# Mutating a minibinder against an Oppiidae MD-2-related lipid-recognition protein

The binder covers a largely hydrophobic surface on the MD-2-related lipid-recognition domain-containing protein from Oppiidae, formed mainly by two loops and a short helix. All structures and binding effects reported here are computed, and none is measured.

Target sequence: MSSIGSMKSHWNKSHTPYCGASDASIRFTSVAVSPFPIKYPGSESVQIDVTVVKDIPVEDFTFVITANKLTPYTMAIPCIKDFGSCKYDYCEYAKKETKDLYTIFAPVKCPLTANKYSFDLKDRSLPDVGDVFKKVLEGEFEANGTYINSKTGQVYGCLYGKFEVKL

Starting binder sequence: MSELAFLLAFFYILALVYFLRTDPTPEEAEEFFEEILEEVENNPFLDEDEKRDLKRKIHYARRAARAYAAGDREEYNRLMRRILDD

Modelled complex:
Amino acid sequence: MSSIGSMKSHWNKSHTPYCGASDASIRFTSVAVSPFPIKYPGSESVQIDVTVVKDIPVEDFTFVITANKLTPYTMAIPCIKDFGSCKYDYCEYAKKETKDLYTIFAPVKCPLTANKYSFDLKDRSLPDVGDVFKKVLEGEFEANGTYINSKTGQVYGCLYGKFEVKL
Amino acid sequence: MSELAFLLAFFYILALVYFLRTDPTPEEAEEFFEEILEEVENNPFLDEDEKRDLKRKIHYARRAARAYAAGDREEYNRLMRRILDD
Repeated sequence: MSSIGSMKSHWNKSHTPYCGASDASIRFTSVAVSPFPIKYPGSESVQIDVTVVKDIPVEDFTFVITANKLTPYTMAIPCIKDFGSCKYDYCEYAKKETKDLYTIFAPVKCPLTANKYSFDLKDRSLPDVGDVFKKVLEGEFEANGTYINSKTGQVYGCLYGKFEVKL
Repeated sequence: MSELAFLLAFFYILALVYFLRTDPTPEEAEEFFEEILEEVENNPFLDEDEKRDLKRKIHYARRAARAYAAGDREEYNRLMRRILDD
């Protein structure tokens, strides 16, 4: 946890928390989710500012998600149906029309050229479903996204956040 | 598959994995599997293919709980992989 900017771990209240080198090529300078906690059912607005300091080569450009559900007890979220704690080819993932919950991790389509990018995104709400679904959906979550060259091990950047879903 | 159906499937599978990690007794497990099976069957946001896939994973989870209770770690691990990979 970085002390930079006195940022909270919540998505809509966090400046990009420290989870990589200060000289990273990809920097998420603002990530805000509204409303917070994420209210279900309901709609969410997501605002993202990202600075790419230098061009990111498209070859071997991977991002790795490590996600946990923290309540009622901490459990790693495995990779399930290519979602959760998975590894992705960034450029292929960024092409998807629907990036689901991970839109925040791949908002810029390849090639990532040096620039400042800003996004306003709206996600759709979930309808009322059964109690089992609600019990798993509700609670506190955390996710780390690490942007890396899979062949050289060079780390381009990192994004970390905690969020809460409230029913 | 719609975004909603995908999210529902993801969280139902997570529920199965999460529940199995609590090391439930056979009786606790069967009660949970009946509840989640009914919820999936009656979910208007899942099509028949999605329901069939989830029911199959519930079947794998039921067998995994029995394998764990019997001390069969190899079968348990095999079934957990089937839940996660399919």

The binder is an 86-residue helical protein. Its first helix lies between the target loop running from T71 to G84 and the target stretch from L126 to L137, while its second helix meets target V132. A script chooses the mutations, always in the binder, and applies them to the best design so far.

## Round 1: I13D

I13D is predicted to impair binding severely. In the first helix, I13 rests against target I80 and K81, whereas the variant cannot be placed reliably on the target. Aspartate could in principle pair with the lysine, but it likely lacks the nonpolar shape this site needs. The starting design is kept.

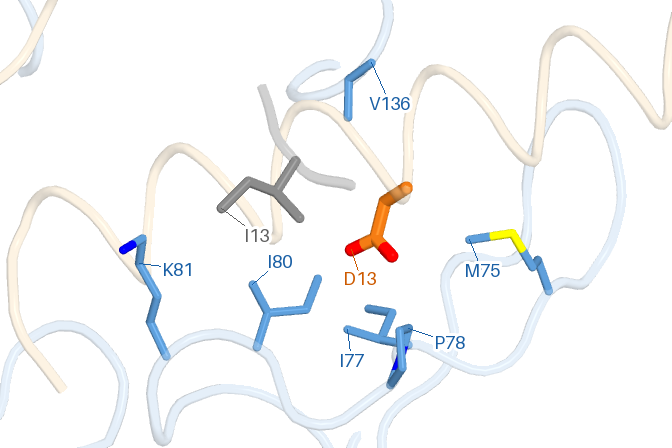
I13D is overlaid on the earlier pose near target I80 and K81, with the old side chain gray, the new one orange and target residues blue. Dashes in these pictures mark polar contacts in a single prediction; only those that persist from model to model count as bonds in the text.

## Round 2: E3G/L8Q/E39L

E3G/L8Q/E39L seems to hurt predicted binding badly, and no dependable complex emerges. In the first helix, E3 touches target T98 and L8 covers target V129 and F133. E39, in the second, hydrogen-bonds to the target backbone at D131, V132 and F133. Glutamine puts a polar group on a greasy patch and leucine cannot make those bonds, but the effects are not separable. All three are dropped.

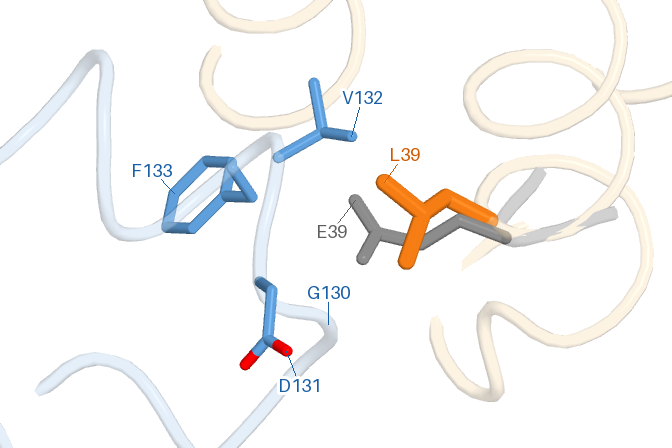
E39L is overlaid on the earlier pose beside target G130, D131, V132 and F133.

## Round 3: I13L

For the I13L variant, predicted affinity declines steeply. The contacts with target I80 and K81 give way to an uncertain pose. Leucine is as large and nonpolar as isoleucine, so branching appears to matter here. I13 stays.

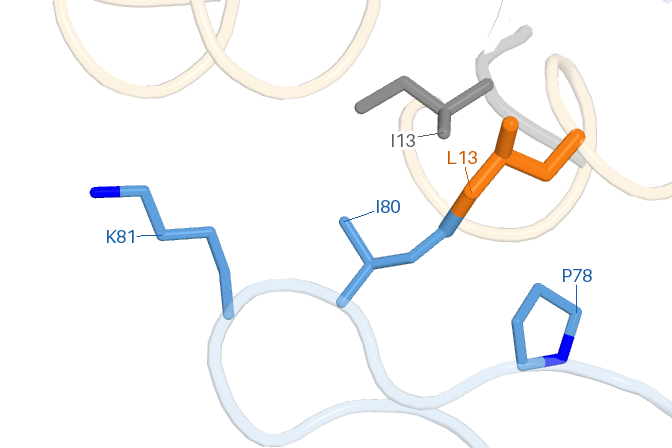
I13L is shown with target P78, I80 and K81.

## Round 4: L8I

With L8I included, the binder is expected to outbind the best design so far. Residue 8 keeps target F133 but leaves V129. Further along the helix, binder Y18 reaches target K69 and binder R21 reaches target M75, while target K81 loses its contact with I13 and its salt bridge to D53. These mixed changes do not clearly explain the gain. L8I is carried forward.

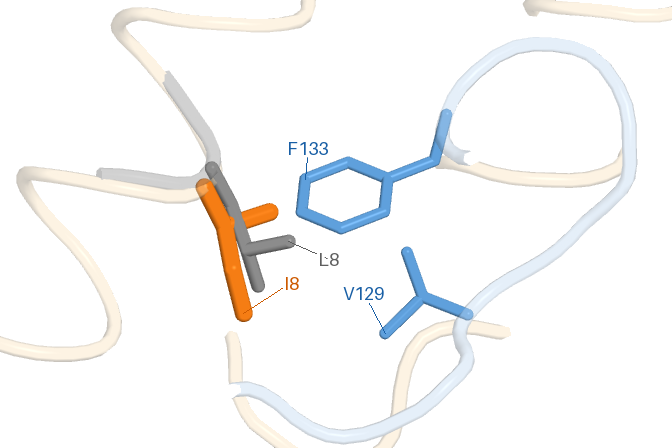
L8I is shown with target V129 and F133.

## Round 5: L7F

L7F renders the modelled binder stickier toward the target. Leucine at this first-helix position touches target F83, L101 and L126. Phenylalanine keeps L126 and trades the others for F133 and L137, while binder F11 gains target F141. The larger ring plausibly fills this hydrophobic hollow better. L7F is carried forward.

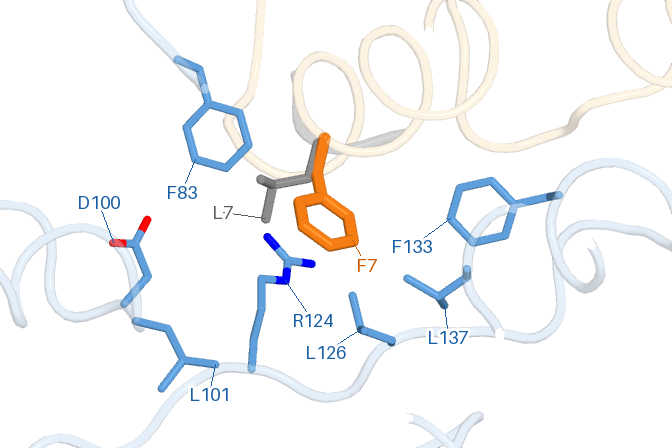
L7F is shown among target F83, L101, L126, F133 and L137.

## Round 6: F11L

F11L is expected to weaken binding a great deal. One helical turn from F7, F11 sits among target F133, V136, L137 and F141. Leucine reaches only F133 and L137, and binder F7 shifts from those residues to target F83. The smaller side chain appears to underfill the site and unsettle its neighbour. F11 is retained.

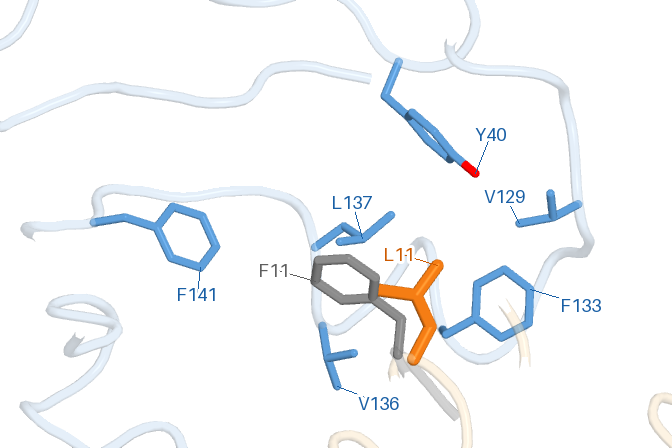
F11L is shown with target F133, V136, L137 and F141.

## Round 7: Y18F/F45M/L84K

Y18F/F45M/L84K appears very harmful to predicted binding, leaving the pose unresolved. Y18 hydrogen-bonds to the target backbone at T71 and Y73, which requires the hydroxyl that phenylalanine lacks. F45, in a binder loop, covers target P127 and V129, and L84, in the fourth helix, covers target P78 and I80. Losing the hydroxyl, losing the ring or adding the charge could each contribute. None is adopted.

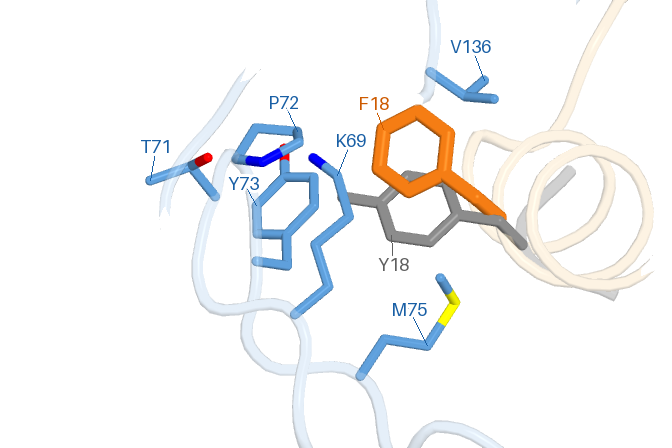
Y18F is shown with target K69, T71, P72 and Y73.

## Round 8: F6K/I8L/L14F

For the F6K/I8L/L14F variant, computed affinity improves. All three positions lie in the first helix. F14 keeps the leucine's contacts with target M75, I77 and V136 and adds K69 and P78. K6 still touches target F83 but leaves K81. The restored L8 meets target V129 and F133, as I8 does by this stage. Binder E3 also gains a salt bridge to target K96.

The wider reach of F14 is a plausible cause, although no variant isolates it. All three mutations are carried forward.

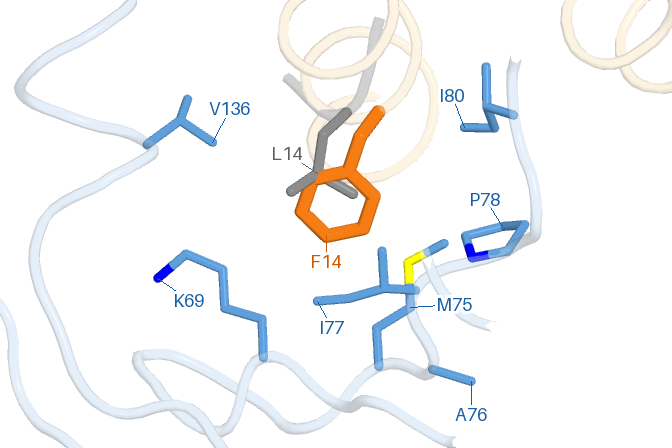
L14F is shown among target K69, M75, I77, P78 and V136.

## Round 9: E3D/F11P/Y12F

Carrying E3D/F11P/Y12F, the binder is predicted to fall far behind the best design so far, with no trustworthy pose. E3D shortens the side chain that pairs with target K96, and Y12 only grazes target V129, V132 and F133. F11P is the likeliest cause, since it removes the ring against target F133, V136 and L137 and puts proline mid-helix, but it is not tested alone. The set is discarded.

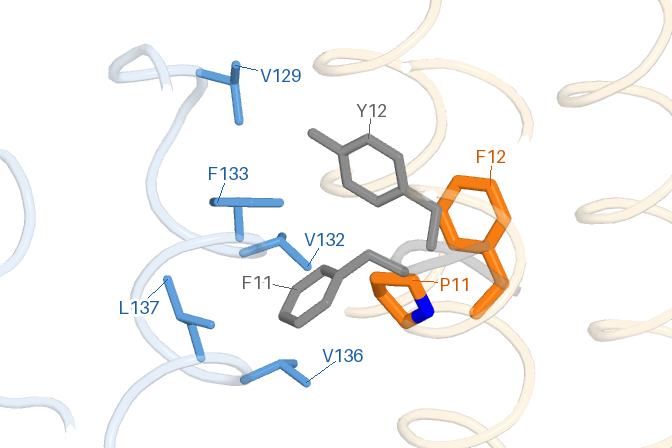
F11P and Y12F are overlaid on the earlier pose near target V132, F133, V136 and L137.

## Round 10: V17L

V17L leaves the modelled binder about as sticky as before. Valine at this first-helix position rests on target M75, whereas leucine only brushes M75, P78 and I80. Binder Y12 settles against target F133, and the E3 salt bridge to target K96 disappears. The position seems to accept either nonpolar side chain, and V17 stays.

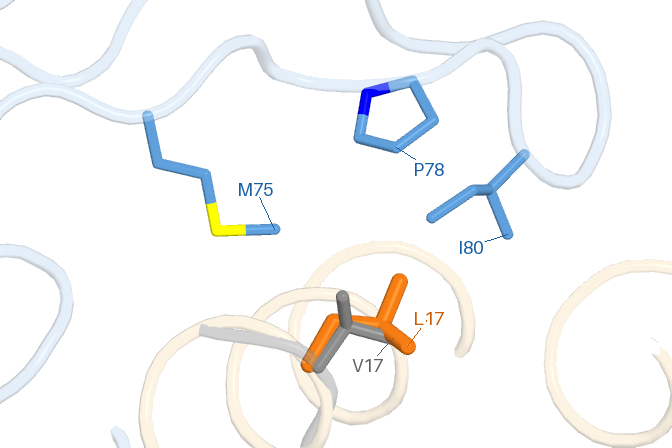
V17L is shown with target M75, P78 and I80.

## Round 11: R21H

R21H is predicted to reduce binding sharply. Near the end of the first helix, R21 lies along target Y73 and M75, but the histidine variant has no reliable placement. Arginine's long chain and flat, charged tip suit methionine and an aromatic ring, and a shorter, mostly neutral residue may not replace them. R21 is kept.

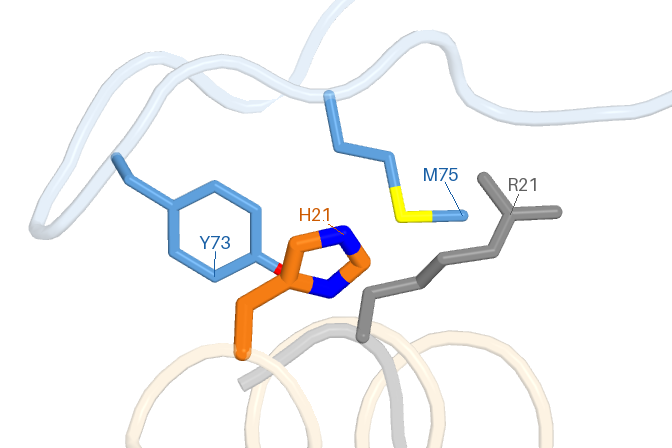
R21H is overlaid on the earlier pose beside target Y73 and M75.

## Round 12: F11I/Y12F/F14M

F11I/Y12F/F14M seems to cost much of the predicted binding. I11 loses target V136, M14 loses target K69 and P78, and F12 now lies against target F133. The whole binder shifts, separating I13 from target K81 and T22 from target Y73, and the E3 salt bridge breaks. Removing both central rings likely loosens the fit, though individual effects are unknown. The mutations are dropped.

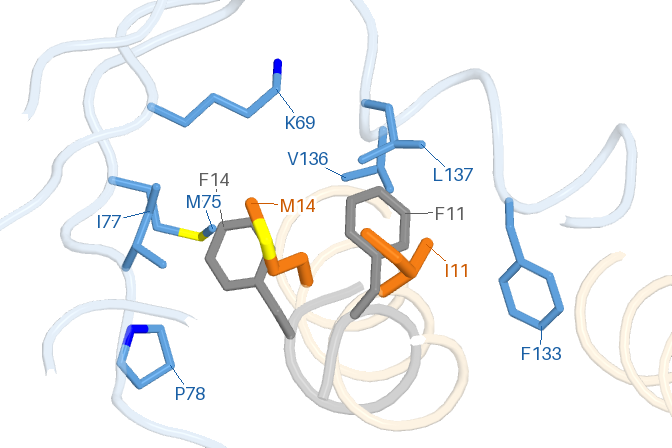
F14M and F11I are shown with target K69, M75, I77, P78, F133, V136 and L137.

## Round 13: F7W

For the F7W variant, expected affinity drops markedly. F7 spans target F83, L126 and F133, while tryptophan retains only F83. Binder L8, F11 and V17 lose target F133, V136 and M75 respectively, and a new salt bridge from binder K6 to target D82 does not compensate. The hollow that favors phenylalanine over leucine seems too tight for tryptophan. F7 stays.

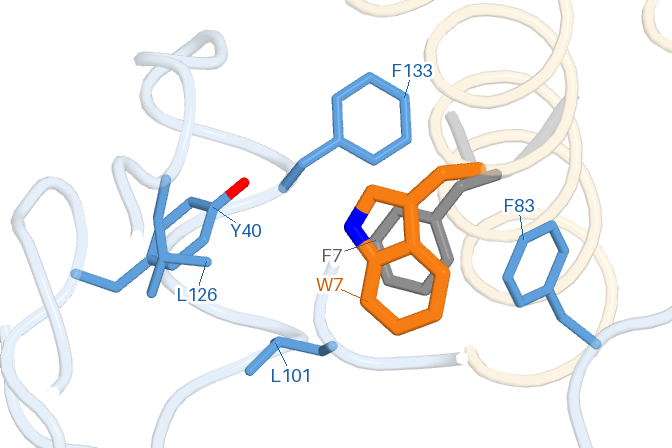
F7W is shown with target F83, L126 and F133.

## Round 14: I13V

With I13V in place, the binder is expected to underperform the best design so far by a wide margin. Valine keeps target I80 but loses K81, which now lies near the like charge of binder K57. Together with the aspartate and leucine results, this suggests that the site needs both the length and the branching of isoleucine. I13 is retained.

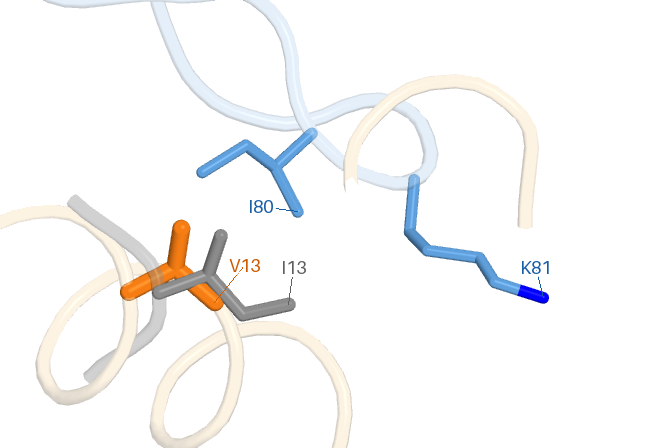
I13V is shown with target I80 and K81.

## Round 15: R21L

R21L makes the binder much less sticky in the prediction. The arginine contacts with target Y73 and M75 are again replaced by an undetermined pose. Nonpolar character alone appears insufficient, and arginine's reach or charge probably matters. The mutation is not adopted.

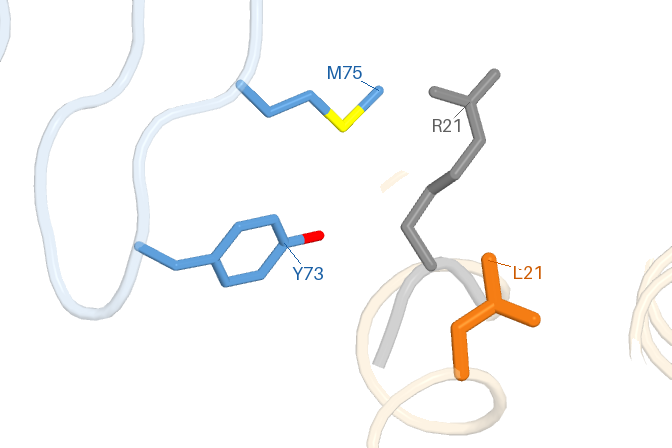
R21L is overlaid on the earlier pose beside target Y73 and M75.

## Round 16: D23N

D23N makes little difference to predicted binding. The residue lies in the loop after the first helix, and neither side chain contacts the target consistently. Binder E35 moves away from the like-charged target D131, with no evident benefit. D23 is kept.

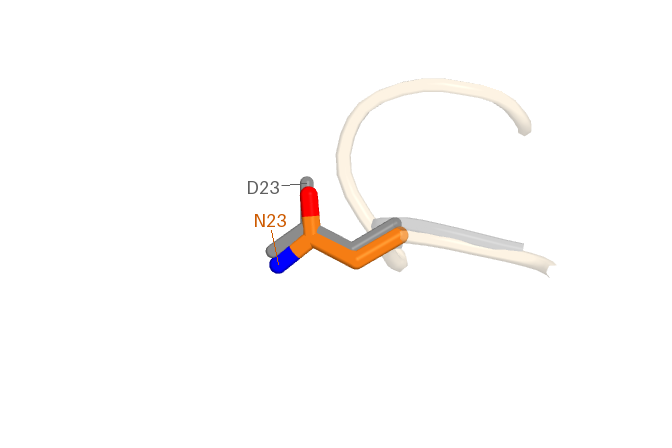
D23N is shown with no target residue close enough to be drawn.

## Final design

The best design overall comes from round 8. It differs from the start by F6K/L7F/L14F, with position 8 back at leucine. It is predicted to bind far better than the starting design, and its modelled interface is confident.

Final binder sequence: MSELAKFLAFFYIFALVYFLRTDPTPEEAEEFFEEILEEVENNPFLDEDEKRDLKRKIHYARRAARAYAAGDREEYNRLMRRILDD

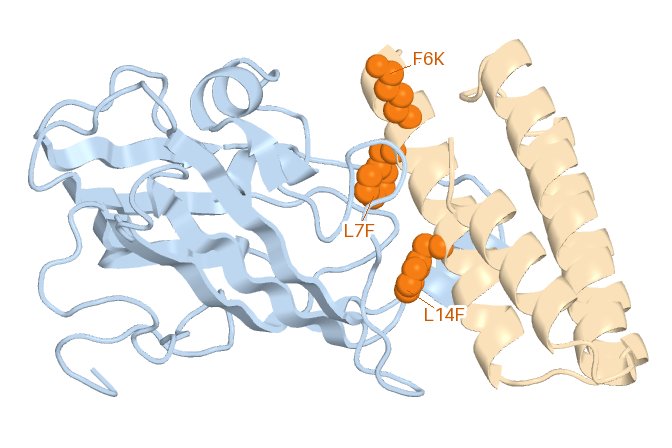
The final complex shows the target in pale blue, the binder in pale orange and side chains that differ from the start as orange spheres.

## What the target wants from a binder

The predictions favor a helix with closely fitted hydrophobic side chains. Phenylalanine is preferred at binder position 7, against target F83, L126 and F133, and at position 11, against target F133, V136 and L137. Binder F10 and F14 cover the loop around target I77, although F10 is never varied and F14 changes only in combinations. Position 13 calls for isoleucine against target I80 and K81, and position 21 for arginine against target Y73 and M75.

Binder Y18 and E39 hydrogen-bond to the target backbone, and F45 and L84 supply nonpolar contacts at the edges. These look worth preserving, though the evidence comes from combined mutations. Position 8 accepts leucine or isoleucine, and positions 17 and 23 tolerate the conservative changes tried.

The predictions disfavor shrinking the side chain at position 11, enlarging position 7 to tryptophan, shortening R21 and replacing I13 even with a close relative. On this surface, the shape of a side chain appears to matter as much as its hydrophobicity.